Biochemist: The target is the regulatory chain of a bacterial aspartate carbamoyltransferase, and the binder is a 91-residue minibinder.

Target sequence: MSENKQALQVAALKNGTVIDHIPSEKLFTVVQLLGVEQMKCNITIGFNLDSKKLGKKGIIKIADKFFCDEEINRISVVAPYVKLNIIRDYEVVEKKEVRMPDELHGIVKCANPKCITNNEPMPTLFHVIDKDNCIVKCHYCEKEQKREEITIL

Starting binder: GESRREREEREYRDAREGDRVALQLLAPPLARLPRAHFEEAIDAFLEYFRENNGGKNSFVLTPDQLKEFIRNFRRWFERRLRRRYGYNFPQ

Predicted complex (target, then binder):
Amino acid sequence: MSENKQALQVAALKNGTVIDHIPSEKLFTVVQLLGVEQMKCNITIGFNLDSKKLGKKGIIKIADKFFCDEEINRISVVAPYVKLNIIRDYEVVEKKEVRMPDELHGIVKCANPKCITNNEPMPTLFHVIDKDNCIVKCHYCEKEQKREEITIL
Amino acid sequence: GESRREREEREYRDAREGDRVALQLLAPPLARLPRAHFEEAIDAFLEYFRENNGGKNSFVLTPDQLKEFIRNFRRWFERRLRRRYGYNFPQ
């Protein structure tokens, strides 16, 4: 009776957000970004679920949580193209695909230890110069960083 | 264009990479082991997961359940290392 609640729980969420179509290798990085230790919402993590598009996917279901653009932009650095399903009163009221913005404000740490953003209390600013390959360039010192070189604050 | 064999190999590689990331983030003491032992931990994690998830290779867990699962896996794997290689771990 309760053995397949996992799929029904995604559909049964009264209010909140389902982050869907997360590639398997990125799921737990997104889990860490969400700061699960600091959230008091009911959170459910689905791992290694079947997906026609991805083969295998991850899902994060978060009761009573709705993301602002800043939070969405943080997710976009790790997992662009994931789907946010916004649920109100048991219905999906909005679906959106997460895309990298043109600029990342206060999200990426500059890898240059001499950058002013690593030596003064100020927010970082990066320009996304290649969204498909996740190449970003620091506004202040012009250091370029690839996905594997990116550290998220 | 991808053959069945190629898809299955990619899915395995991607799932294993997910397990590596999970252990690096949720069980840092295992990630600090010598490389060969950490690679063994990654392989053992899938085995442990299937044995403790009714033979299924997927799960849906709360964050607290995930932490408990990882903690139990770490204890299990550290005992395995102690038995096989003589490692000493804090209790």
């Amino acid at each position: 009776m309760s053995e397949n609640k996992q799929a029904l729980q995604v559909a049964a969420l009264k209010n909140g957000t389902v982050i869907d179509h997360i590639p398997s290798e990125k799921l737990f990085t997104v889990v860490q970004l969400l700061g699960v230790e600091q959230m008091k919402c009911n959170i459910t993590i689905g791992f290694n679920l079947d997906s026609k598009k991805l083969g295998k996917k991850g899902i994060i279901k978060i009761a009573d949580k709705f993301f602002c653009d800043e939070e969405i932009n943080r997710i976009s650095v790790v997992a662009p193209y994931v789907k946010l399903n916004i649920i109100r009163d048991y219905e999906v009221v909005e679906k959106k695909e997460v895309r990298m913005p043109d600029e990342l404000h206060g999200i990426v740490k500059c890898a240059n230890p001499k950058c002013i953003t690593n030596n003064e209390p100020m927010p970082t600013l990066f320009h996304v110069i290649d969204k498909d390959n996740c190449i970003v360039k620091c506004h202040y010192c012009e250091k370029e960083q690839k996905r594997e070189e990116i550290t998220i604050l | 264009g991808e053959s069945r064999r190629e898809r299955e190999e990619r899915e395995y590689r991607d799932a294993r990479e997910g397990d590596r990331v999970a252990l690096q983030l949720l069980a840092p003491p295992l990630a600090r082991l010598p490389r060969a032992h950490f690679e063994e931990a990654i392989d053992a994690f899938l085995e442990y997961f299937r044995e403790n998830n009714g033979g299924k290779n997927s799960f849906v867990l709360t964050p607290d359940q995930l932490k408990e699962f990882i903690r139990n896996f770490r204890r299990w794997f550290e005992r395995r290392l102690r038995r096989r290689y003589g490692y000493n771990f804090p209790q």

What is the site like?

Structural biologist: It spans the target's strand residues I43 to L49, helical residues including E25, F28 and E37, and their neighbours. Every structure and binding change here is a computed prediction rather than an observation. Residues are the binder's unless I call them the target's.

Biochemist: How does binding shift, if at all, with G18→R?

Structural biologist: It is predicted to shift downward. Neither the start nor this helix 1 variant docks reliably, so contacts offer no explanation.

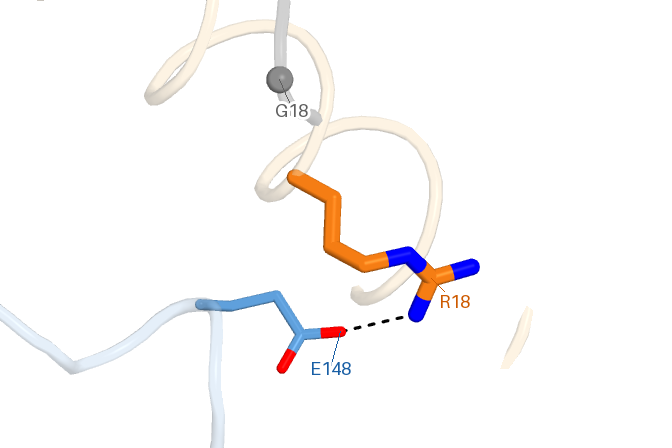
G18→R near target E148, with the old binder laid onto the new pose, the old side chain gray, the new orange and target residues blue. Here and below, any dashes link polar atoms that lie close in one sampled model; the text counts only contacts that most of the models share.

Biochemist: Would F59→D count as affinity-maturing?

Structural biologist: No, predicted affinity erodes. The binder's strand trades an aromatic ring for a charge, but both poses are too uncertain to interpret. The start remains the incumbent.

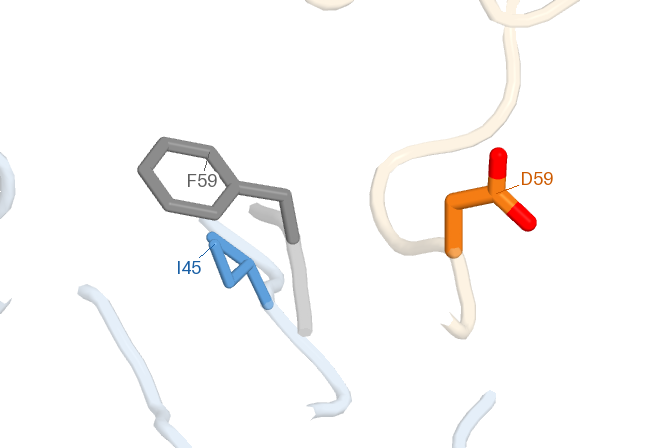
F59→D near target I45, with the old binder laid onto the new pose.

Biochemist: Explain briefly how P63→A changes binding.

Structural biologist: It greatly boosts predicted binding, making this variant the incumbent. A credible pose appears, in which A63 in helix 4 rests against target I43 and forms a backbone hydrogen bond with it. Proline lacks an amide hydrogen and constrains the backbone, so removing it plausibly permits this pairing.

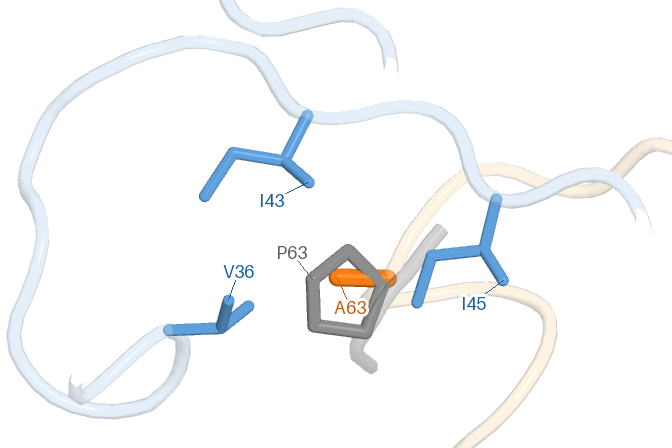
P63→A with target V36, I43 and I45.

Biochemist: Suppose someone swaps in D14→Y/A15→L. Is that an upgrade?

Structural biologist: No, a large predicted downgrade. In helix 1, Y14 still meets target E25 without aspartate's like charge. A15 grazes target S24, F47 and N48, whereas L15 leans on that asparagine. However, E11 loses target K56 and L25 loses target V31, so the added bulk may unseat the helix.

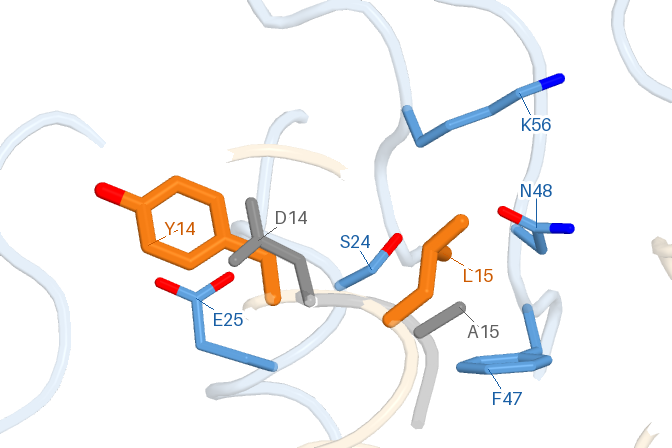
D14→Y/A15→L with target S24, E25, F47, N48 and K56.

Biochemist: Which way does binding move with R10→M/V60→T?

Structural biologist: Sharply downward in the model, with no dependable pose. In the incumbent, R10 in helix 1 brushes target L54, and strand residue V60 sits against target L49. Threonine's hydroxyl may suit that greasy contact poorly, though neither swap is isolated.

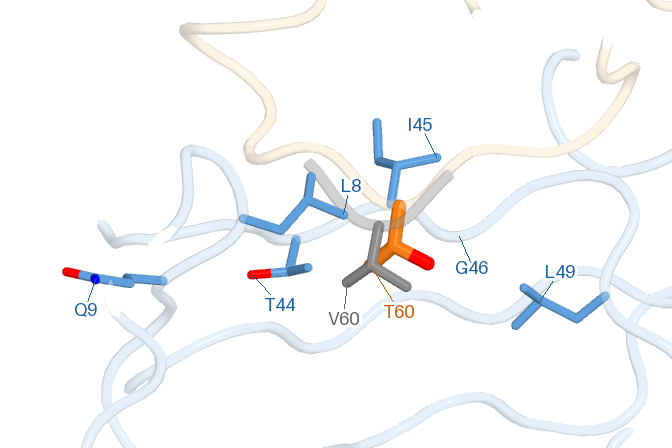
V60→T with target L8, Q9, T44, I45, G46 and L49.

Biochemist: Does E17→Y/S58→M mature affinity?

Structural biologist: No, computed affinity falls steeply, and the docking becomes uncertain. Beforehand, E17 in helix 1 touches target E25, and loop residue S58 touches target N48. Larger, less polar replacements may fit these polar neighbours badly.

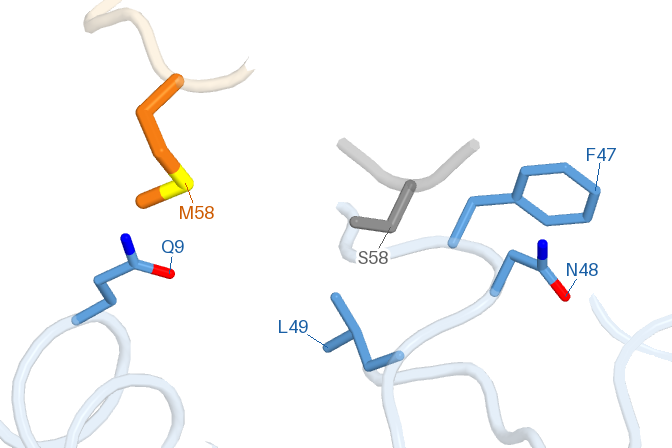
S58→M with target Q9, F47, N48 and L49, the variant laid onto the earlier pose.

Biochemist: What does L26→Y/N57→R do to binding?

Structural biologist: It boosts predicted binding, and both swaps carry forward. L26 in helix 1 has no stable partner, whereas Y26 reaches target F28. In the loop, N57's backbone hydrogen bond to target N48 gives way to R57's glancing contact with target F47 and N48. K67 also gains a salt bridge to target E37. Aromatic packing and charge pairing may outweigh the lost bond, but neither swap can take sole credit.

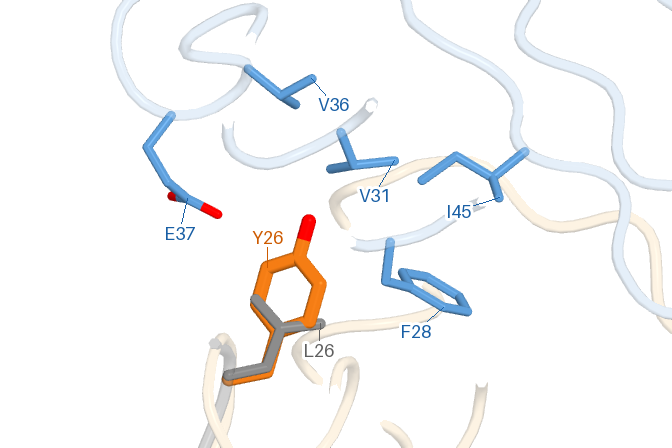
L26→Y with target F28, V31, V36, E37 and I45.

Biochemist: Would D14→H/G55→E be an upgrade?

Structural biologist: No, a major downgrade is predicted. H14 keeps contact with target E25 without the charge repulsion, and loop position 55 has no steady partner either way. F59 loses its packing against target I45. Replacing a flexible glycine might strain the loop, but the contacts leave the cause open.

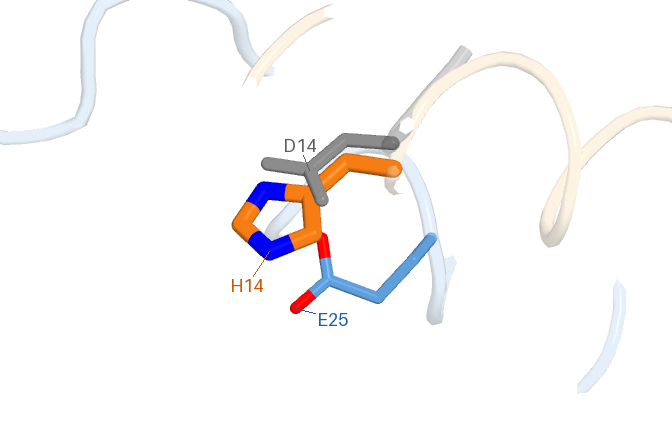
D14→H with target E25.

Biochemist: How does binding shift with R57→V/F59→V?

Structural biologist: Far downward by prediction, with no trustworthy pose. R57 only skims the target, but F59 lies against target I45 and F47 and pairs backbones with the latter. Valine probably cannot fill the ring's space, although the loop swap may contribute.

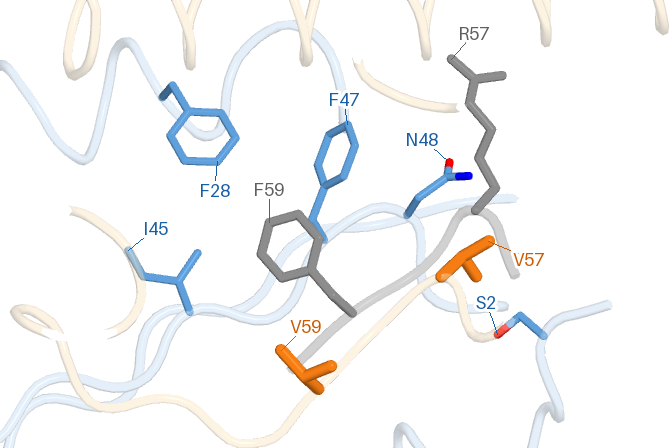
R57→V/F59→V with target S2, F28, I45, F47 and N48, the variant laid onto the earlier pose.

Biochemist: Is R10→V/L66→Y affinity-maturing?

Structural biologist: No, expected affinity erodes badly, and the pose becomes unreliable. R10's contact with target L54 is marginal, whereas L66 in helix 4 nestles against target F28. Tyrosine may be too large or polar there, though losing R10 could also matter.

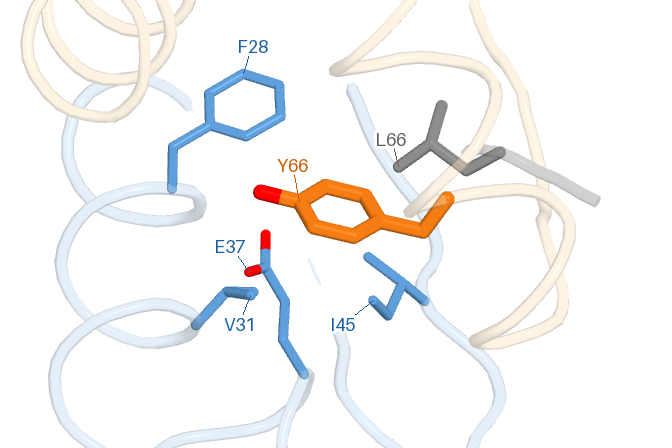
L66→Y with target F28, V31, E37 and I45.

Biochemist: How does E17→H change binding?

Structural biologist: It erodes predicted binding. Both side chains touch target E25, so the contacts don't explain the preference for glutamate.

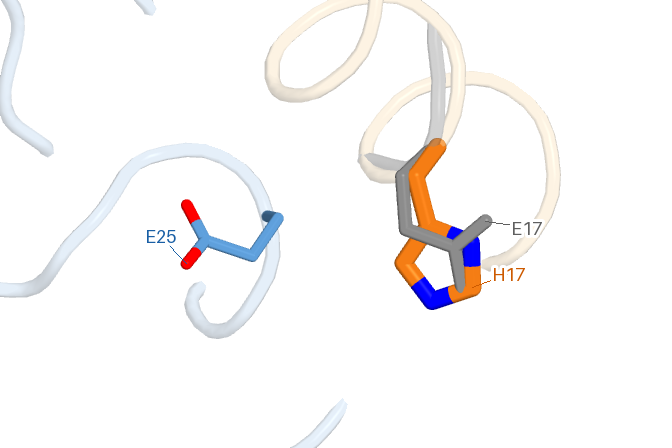
E17→H with target E25.

Biochemist: Suppose the swap is L61→I. An upgrade?

Structural biologist: No, a modelled downgrade. This strand position keeps its backbone hydrogen bond with target I45, but F59 slips off that residue. Isoleucine branches closer to the backbone, which may disturb neighbouring packing.

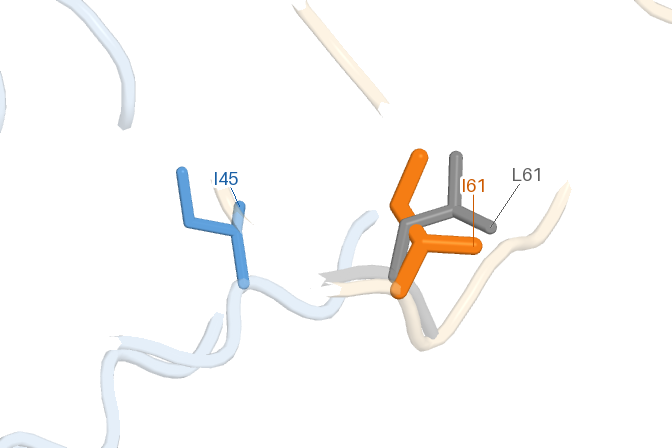
L61→I with target I45.

Biochemist: Does binding shift with D19→I/A63→L?

Structural biologist: It shifts upward in the prediction, giving a new incumbent. Position 19 in helix 1 still meets target F47, now with a hydrophobic side chain instead of a charge. L63 keeps alanine's backbone bond and packing with target I43 while offering more nonpolar surface. Either could help. Meanwhile, L25 moves from target V31 to target F28, Y26 leaves target F28, and F59 leaves target I45, so that last contact seems dispensable.

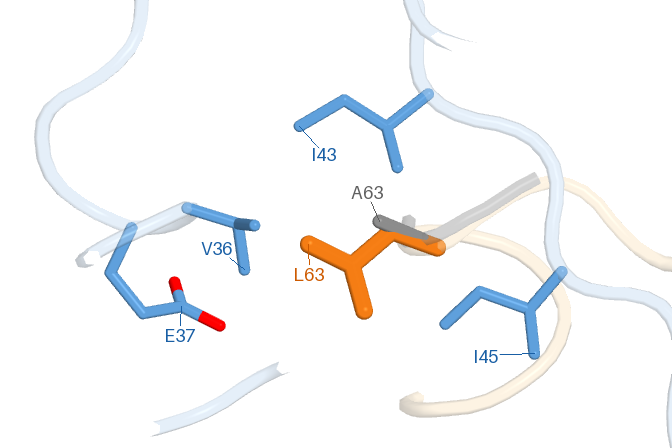
A63→L with target V36, E37, I43 and I45.

Biochemist: Would A22→R/N53→E mature affinity?

Structural biologist: No, predicted affinity drops heavily. A22 in helix 1 sits against target F28. Arginine keeps that contact, touches target V31, hydrogen-bonds to target Q32 and forms a salt bridge with target E37. Loop position 53 has no lasting contact either way. But the binder shifts: E11 leaves target K56, E17 leaves target E25, and although D14's repulsion eases, like charges meet between E11 and target E25 and between R10 and target R147. The new bonds apparently cannot repay that displacement.

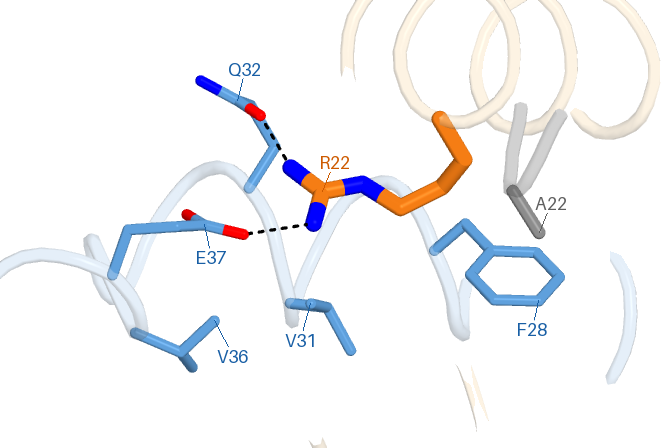
A22→R with target F28, V31, Q32, V36 and E37.

Biochemist: How does A22→R alone change binding?

Structural biologist: It severely erodes computed binding, even without the loop swap. R22 still meets target F28. Y26 gains packing against target E37 and F59 against target F28, but E11, E17 and I19 lose target K56, E25 and F47, respectively. Helix 1 probably needs a small residue here to lie close.

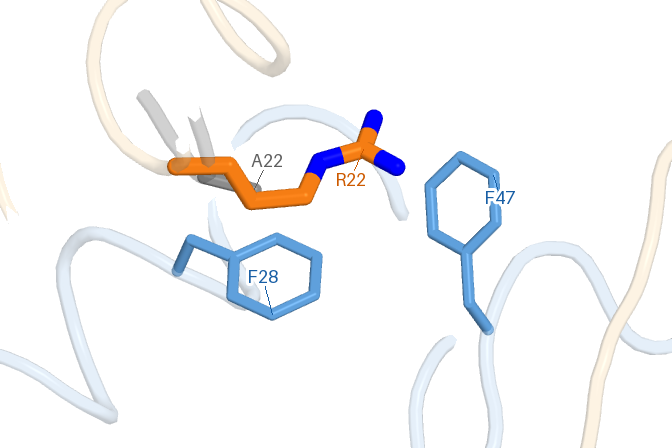
A22→R with target F28 and F47.

Biochemist: Which design ranks highest overall?

Structural biologist: The one carrying D19→I/L26→Y/N57→R/P63→L relative to the start. Its predicted binding is far better, and its interface is confidently modelled.

Its sequence: GESRREREEREYRDAREGIRVALQLYAPPLARLPRAHFEEAIDAFLEYFRENNGGKRSFVLTLDQLKEFIRNFRRWFERRLRRRYGYNFPQ

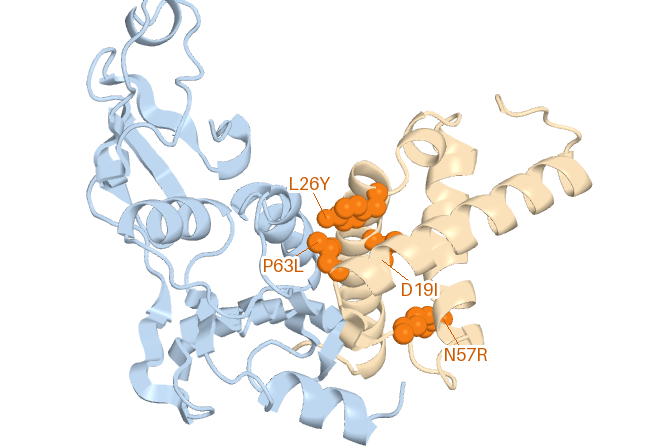
The final complex, with the target pale blue, the binder pale orange and side chains that differ from the start as orange spheres.

Biochemist: What does this target want from a binder?

Structural biologist: The predictions favor backbone pairing from F59, L61 and L63 to target F47, I45 and I43, respectively, with leucine preferred over isoleucine at 61. They favor nonpolar side chains around that pairing: I19, L46 and F59 on target F47, V60 on target V10 and L49, and V21, a small A22, L25 and L66 on target F28. Target E37 takes polar partners, a hydrogen bond from Y26 and a salt bridge from K67.

They disfavor proline at 63, arginine at 22 and histidine at 17. Shrinking F59, making V60 polar or enlarging L66 also looks risky, though that evidence comes from paired swaps. Even D14, despite its like charge beside target E25, deserves caution, since both paired variants that replace it fare far worse.